Shaping a minibinder against a translationally-controlled tumor protein homolog

Target, the homolog from Eurotatoria: MKLFLDIFTGDELCSDSYPIKLVDDVYYEVEGKNISQSNDIDDSLIGGNKAPEGSEAASEEGGVSSSTVTGINVVMTHKLEETPFDKASFKDWLKTYSKKLKEHLQENAPDRVQPFTAGMTKLAKDILSKFDEYRFYLGESMNIDGMVVLQYYREDGLTPIFIYFKDGVREEKY

Starting binder, 71 residues: QSRRERRRERRRRVRRRIRRRRRLLANKNDKRAQKEFWELFESLTDEDLDALTPAEAQELFLMWIEVDPDQ

Computed backbone of the complex, before any changes:
């Protein structure tokens, strides 16, 4: 299994456990899945009742409807934190991030500078023109100096697609 | 009319708009020119962007990220 770590913060942003597509040689699209989980099954493991398995779980205490957790698998697994943006704040972040990433690439992979900057033109324009269709996430550390991960829904309205900048992650086997 | 001629003409139009805006940005303290370039970037269509070479797309992006009409 490969993890995708933020090159600046070290946050775990993604893994290769999902369908992944590289787009325009500048970003990955990662296909997520809406999921629903019940926490009351796990409560039988926690509830201070770690005694013999057979008798304890019959408790009617499971006021269960309030313990259902819904979310997106990618977000829950990698502890991504949704962060509000408007067009101005997103552009300000993108300006700072793109300059920092470009400088990093100039030192460490100079032949990546043009693919990154050229590929960002179409992506940036698309995000701004459809801004209300996107959600934005930070890694677990909530450090704005790292990548902002974008998410939109496929045309079916049901499949969340996550956007990761190729040059902003490094792979690590674990 | 060939598809190549339409693409070539669209590229010329897009490049002319960019060049005009870039000349206006020559004064980096000109807030109105920065705002006009920002608006140009937002007004470009997918067809406009598809007509650009990678080098042209890179130049457009690098100019746009330096423009900040609200600051």
């Amino acid at each position: 299994m490969k993890l995708f770590l933020d090159i600046f913060t070290g946050d775990e942003l993604c893994s290769d456990s999902y369908p992944i597509k590289l787009v325009d040689d500048v970003y990955y699209e990662v296909e997520g899945k809406n999921i629903s989980q019940s926490n009351d099954i796990d409560d039988s493991l926690i509830g201070g009742n770690k005694a013999p398995e057979g008798s304890e779980a019959a408790s009617e205490e499971g006021g269960v409807s309030s313990s259902t957790v819904t979310g997106i698998n990618v977000v829950m697994t990698h502890k991504l934190e949704e962060t509000p943006f408007d067009k101005a704040s997103f552009k300000d972040w993108l300006k700072t991030y793109s300059k920092k990433l470009k400088e990093h690439l100039q030192e460490n992979a100079p032949d990546r500078v043009q693919p990154f900057t050229a590929g960002m033109t179409k992506l940036a324009k698309d995000i701004l023109s459809k801004f209300d269709e996107y959600r934005f996430y930070l890694g677990e550390s909530m450090n704005i100096d790292g990548m902002v991960v974008l998410q939109y829904y496929r045309e079916d309205g049901l499949t969340p697609i996550f956007i990761y900048f190729k040059d902003g992650v490094r792979e690590e086997k674990y | 009319q060939s598809r190549r001629e339409r693409r070539r003409e669209r590229r010329r139009r897009v490049r002319r708009r960019i060049r005009r805006r870039r000349r206006l940005l020559a004064n980096k303290n000109d807030k109105r020119a920065q705002k006009e370039f920002w608006e140009l970037f937002e007004s470009l269509t997918d067809e406009d962007l598809d007509a650009l070479t990678p080098a042209e797309a890179q130049e457009l992006f690098l100019m746009w990220i330096e423009v900040d009409p609200d600051q």

The site is a helical face of the target, spanning Lys87 to Lys102 and Gln114 to Ser129. Many lysines surround a largely nonpolar patch that includes Leu94, Met120, Ala124 and Leu128. The binder meets it with helices 2, 3 and 4 and nearby loops. All structures and outcomes here are computed, and nothing has been measured in a lab.

Trial 1. Q58D replaces a glutamine in binder helix 4 that lies against target Gln114, Thr117 and Ala118 and hydrogen-bonds to Thr117. The predicted hold on the target is tighter. Asp58 forms a salt bridge with target Lys102, and binder Phe61 now reaches Lys102 and Phe116. Pairing charges probably outweighs the lost contacts. The mutation is kept.

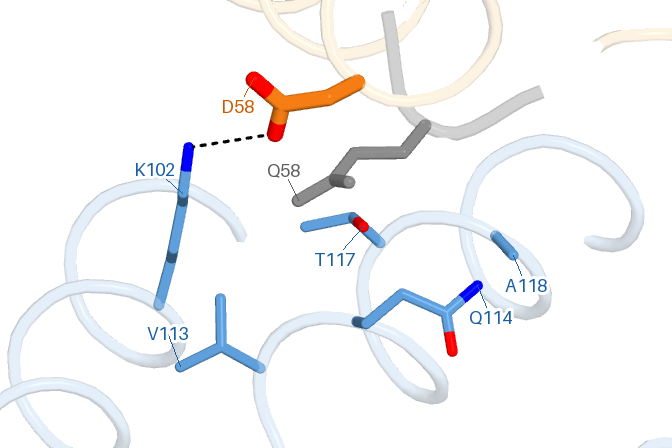
Q58D near target Lys102, Gln114, Thr117 and Ala118, with the old side chain gray, the new one orange and target residues blue. Throughout, dashed lines are the polar contacts of just the one model drawn; the text follows the consensus of the predictions, so the two can differ.

Trial 2. L62D changes a helix 4 leucine that only grazes target Lys102. Edited this way, the binder is predicted to bind much more strongly. Asp62 joins Asp58 in pairing with Lys102, whose positive tip likely suits a carboxylate better than a hydrocarbon. This becomes the best design so far.

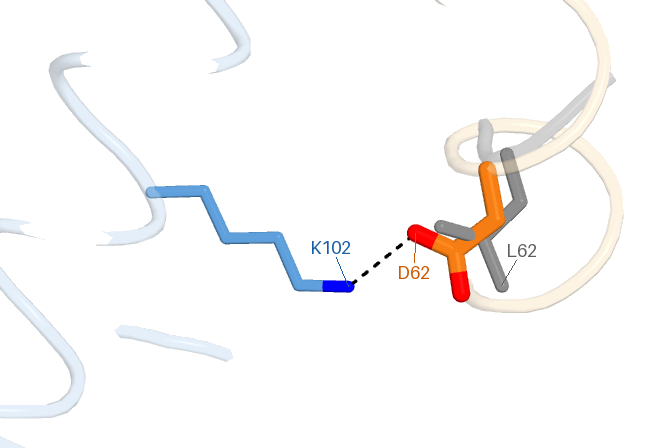
L62D beside target Lys102.

Trial 3. D46R alters a helix 3 aspartate that rests on target Lys122, pairs with Lys125 and lies near the like-charged Asp126. The modelled interaction is undermined. Arg46 finds target Asp24 but gives up the Lys125 bridge and brings positive charge close to Lys122, while binder Phe41 loses target Ala124 and Leu128. The trade appears unfavorable, and Asp46 stays.

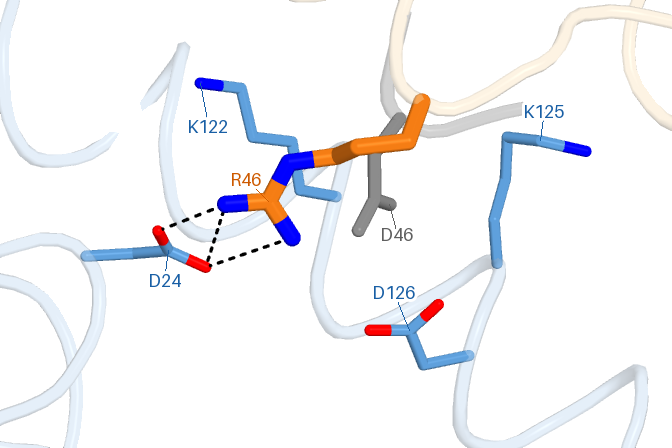
D46R among target Asp24, Lys122, Lys125 and Asp126.

Trial 4. D46F/D58E/D62R changes the binder aspartate paired with target Lys125 and both of those paired with Lys102. This set is expected to weaken the complex greatly and is dropped. No reliable binding arrangement emerges. Removing two negative charges and placing arginine by a lysine could explain it, but the three effects cannot be separated.

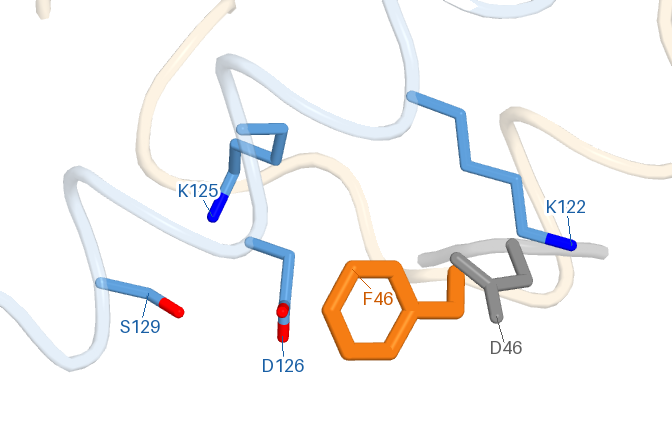
D46F with target Lys122, Lys125, Asp126 and Ser129.

Trial 5. E9R/D58E/D62L changes Glu9 in binder helix 1, which has no steady target contact, and both partners of target Lys102. The predicted hold is far looser, with no trustworthy pose, so the set is discarded. Restoring leucine plausibly undoes the gain of trial 2, though the longer acid at 58 or the charge reversal at 9 may contribute.

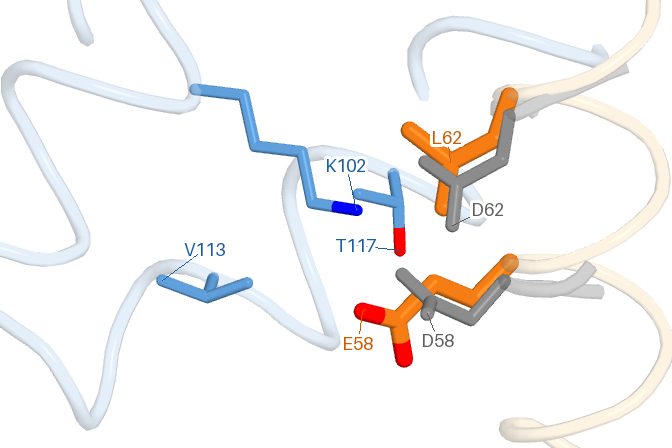
D58E/D62L near target Lys102, Val113 and Thr117, with the variant laid onto the earlier design's pose.

Trial 6. E39D/L44F/I65T changes a helix 2 glutamate without a steady partner, a loop leucine brushing target Lys125, and a helix 4 isoleucine lying against target Lys99. The binder is predicted to bind more strongly. The new residues have much the same contacts, but binder Glu42 gains a salt bridge to target Lys91 and binder Leu49 regains Lys125. A small shift in fit may be responsible, though no single mutation can be credited. All three carry forward.

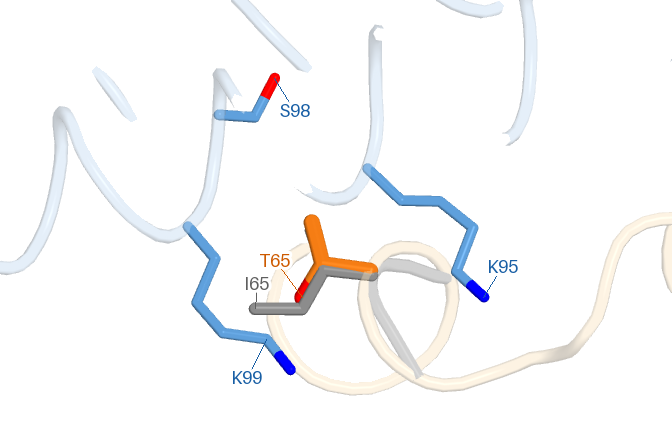
I65T near target Lys95, Ser98 and Lys99.

Trial 7. R21Q/D46R/A57H changes binder Arg21, which makes no lasting target contact, Asp46, the partner of target Lys125, and Ala57 in helix 4, which touches target Ala118. The computed interaction is essentially undisturbed. Arg46 pairs with target Asp24 and Asp126 while remaining near Lys122, and His57 still touches Ala118. The added bridge or the companion mutations may offset the cost seen in trial 3. None is kept.

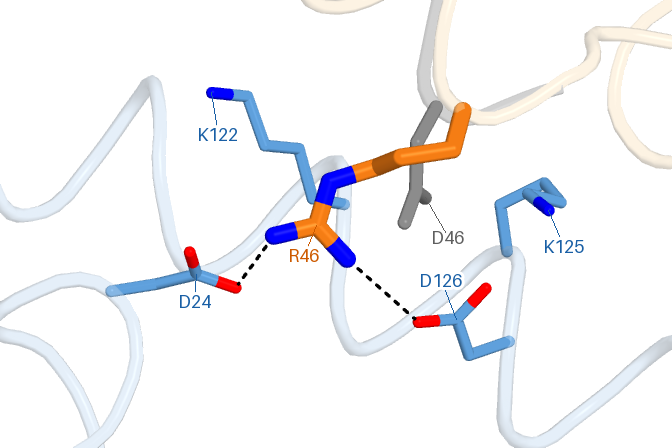
D46R with target Asp24, Lys122, Lys125 and Asp126.

Trial 8. E42L/L49W/W64I alters three well-connected binder residues. Glu42 pairs with target Lys87 and Lys91, and Leu49 lies on Thr121, Lys122 and Lys125. Trp64 covers target Leu94, Ser98, Met120, Thr121 and Ala124 and hydrogen-bonds to Thr121. The complex is expected to be far weaker, and the set is rejected. No dependable pose remains. Lost charge, crowding at 49 and a poorly filled patch at 64 are all possible causes.

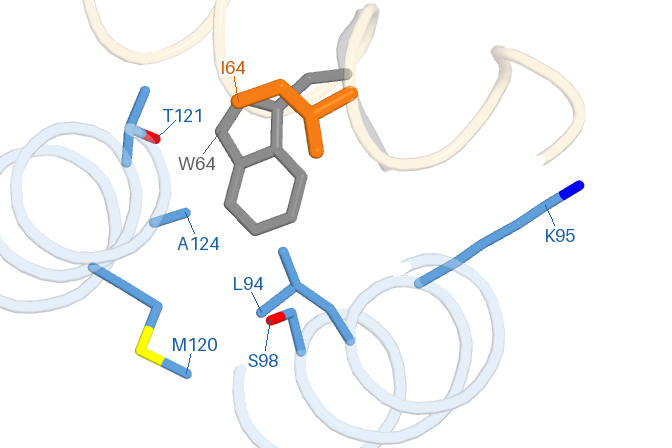
W64I facing target Leu94, Lys95, Ser98, Met120, Thr121 and Ala124.

Trial 9. L25A/D46R/E66D changes binder Leu25, which has no steady target contact, along with Asp46 and Glu66, the partners of target Lys125 and Lys99. The predicted hold is looser. Asp66 retains Lys99, and Arg46 again pairs with target Asp24 and Asp126 next to Lys122. Since those same bridges accompanied no change in trial 7, they evidently do not settle the outcome alone. The set is left behind.

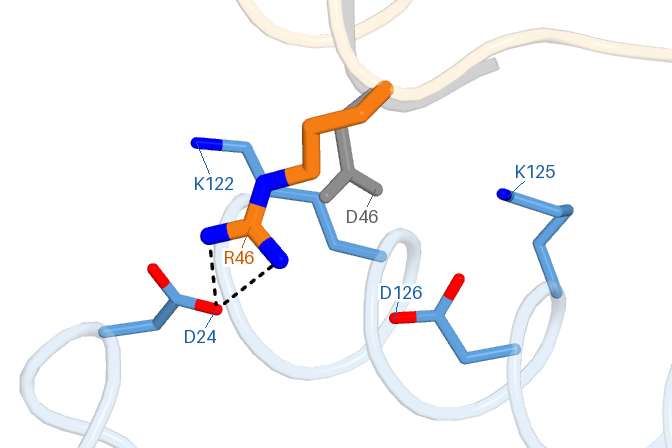
D46R surrounded by target Asp24, Lys122, Lys125 and Asp126.

Trial 10. F41R/F61W/T65V changes binder Phe41, which lies across target Thr121, Ala124, Lys125 and Leu128, and Phe61, which meets target Ser98, Lys102, Phe116, Thr117 and Met120. Binder Thr65 touches target Lys99. Predicted binding is much weaker, without a credible pose, and the set is dropped. Arginine probably suits a nonpolar patch edged by lysines poorly, and tryptophan may be too large at 61, but neither is tested alone.

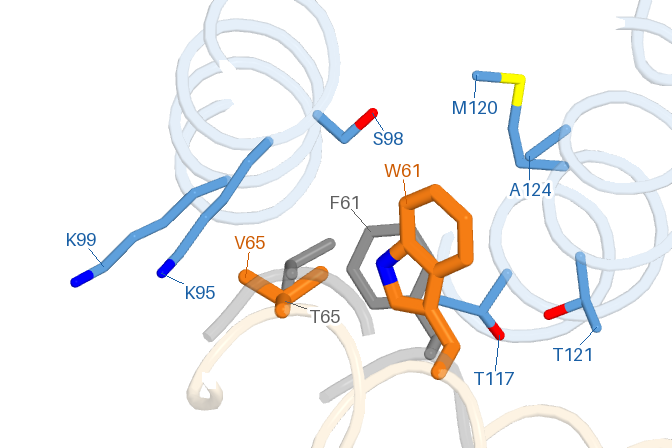
F61W/T65V near target Lys95, Ser98, Lys99, Thr117, Met120, Thr121 and Ala124.

Trial 11. L60Q/V67E/P69H changes binder Leu60, resting on target Thr121, and two tail residues. Val67 makes a backbone hydrogen bond to target Lys95, and Pro69 sits against Ala88, Lys91 and Asp92. The modelled interaction is undermined. Gln60 and Glu67 only skim the target, His69 has no steady contact, and salt bridges from binder Glu42, Glu66 and Asp70 disappear. The tail may have lost its seating, so an added acid does not guarantee a bridge. The set is not kept.

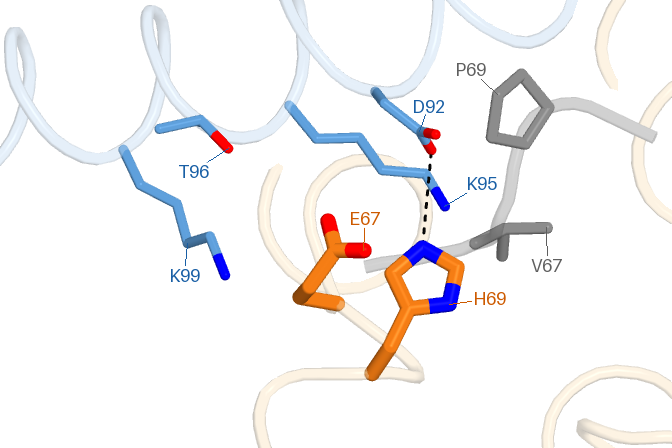
V67E/P69H near target Asp92, Lys95, Thr96 and Lys99, with the old binder laid onto the new pose.

Trial 12. E42D/D50S/D70R changes three binder acids: Glu42 pairs with target Lys87 and Lys91, Asp50 with Lys122, and Asp70 with Lys91. These mutations are expected to weaken the complex sharply and are discarded. All those bridges vanish, and binder Trp38 and Phe41 lose target Leu128. Aspartate keeps the charge at 42 but may lack the reach, while arginine at 70 is a poor match for a lysine.

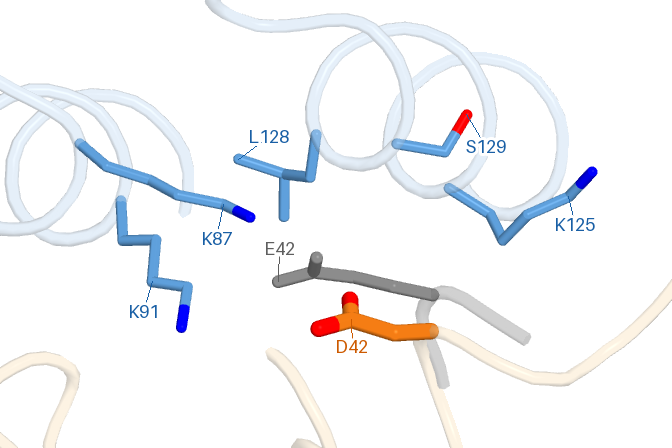
E42D near target Lys87, Lys91, Lys125, Leu128 and Ser129.

Trial 13. Q34R/A57H/E66D changes Gln34 in binder helix 2, which has no steady partner, Ala57, touching target Ala118, and Glu66, paired with target Lys99. The predicted hold is tighter. Arg34 stays unengaged and His57 keeps Ala118. Asp66 retains its bridge and gains a backbone hydrogen bond to target Lys95, while binder Thr65 gains one to Lys99. The end of helix 4 may sit more snugly, though the credit cannot be divided. This is now the best design so far.

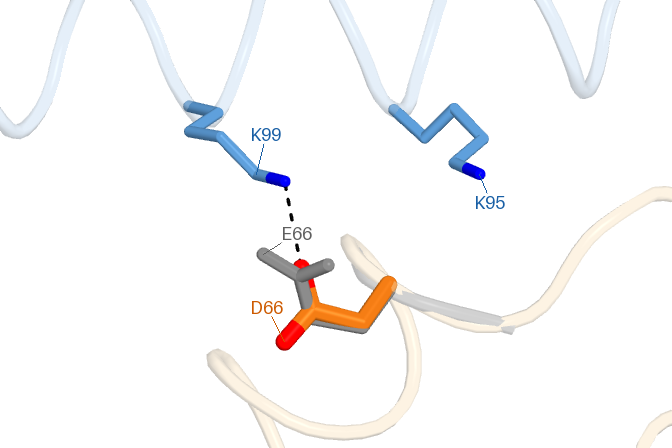
E66D beside target Lys95 and Lys99.

Trial 14. F44Y adds a hydroxyl to the binder loop phenylalanine that lightly touches target Lys125. The binder is predicted to bind far less strongly. Tyr44 makes the same glancing contact, so the contacts do not explain the drop. Phe44 stays.

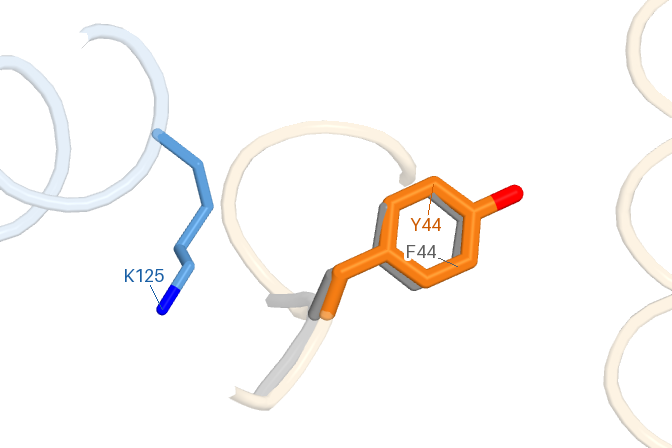
F44Y beside target Lys125.

Trial 15. D50N neutralizes the helix 3 aspartate paired with target Lys122. The computed interaction is about the same. Asn50 has no steady contact, and binder Leu49 loses target Thr121. The bridge therefore seems dispensable, suggesting that the loss in trial 12 owes more to the other two mutations. Asp50 is retained.

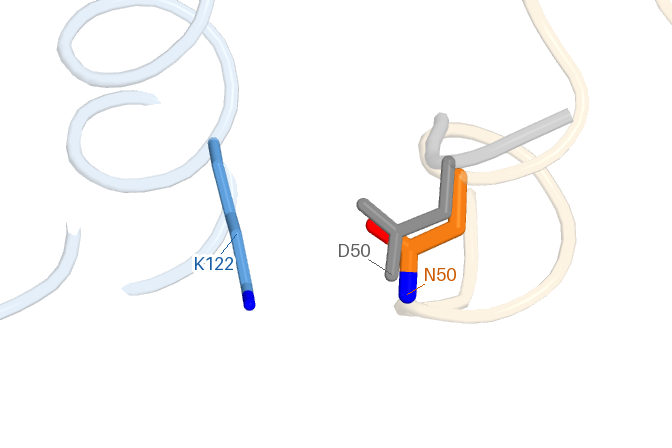
D50N beside target Lys122.

The best design overall comes from trial 13 and carries Q34R/E39D/L44F/A57H/Q58D/L62D/I65T/E66D. Its modelled interface is confident, and it is predicted to bind far better than the start.

Final binder: QSRRERRRERRRRVRRRIRRRRRLLANKNDKRARKEFWDLFESFTDEDLDALTPAEHDELFDMWTDVDPDQ

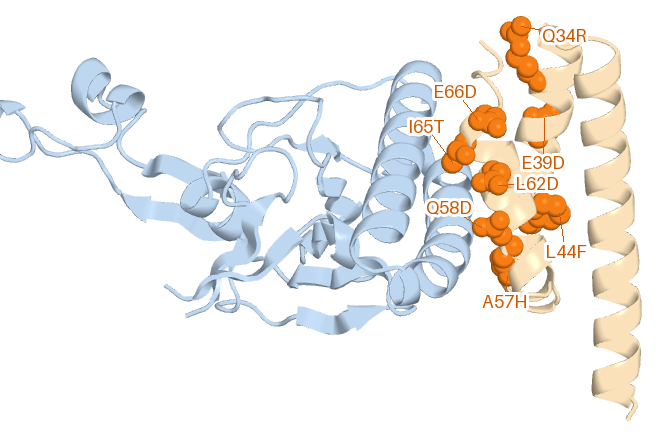
The final complex, with the target pale blue, the binder pale orange and side chains that differ from the start as orange spheres.

For this target, the predictions favor a nonpolar center ringed by acids. Binder Phe41, Phe61 and Trp64 cover the patch around target Leu94, Met120, Ala124 and Leu128, supported by Trp38, Leu49 and Leu60, although none of these is tested singly. The clearest gains come from aspartates at binder 58 and 62, both facing target Lys102. Binder Glu42 and Asp70 serve target Lys91, Asp46 serves Lys125, and Asp66 and Asp68 serve Lys99 and Lys95, with Pro69 resting on the target between them in the tail. The charge at 50 appears optional.

The predictions argue against tyrosine in place of Phe44 and give no reason to prefer arginine at 46. On the weaker evidence of combined mutations, they also discourage positive residues facing the target's lysines, shortening Glu42, resizing the central aromatics and replacing Pro69.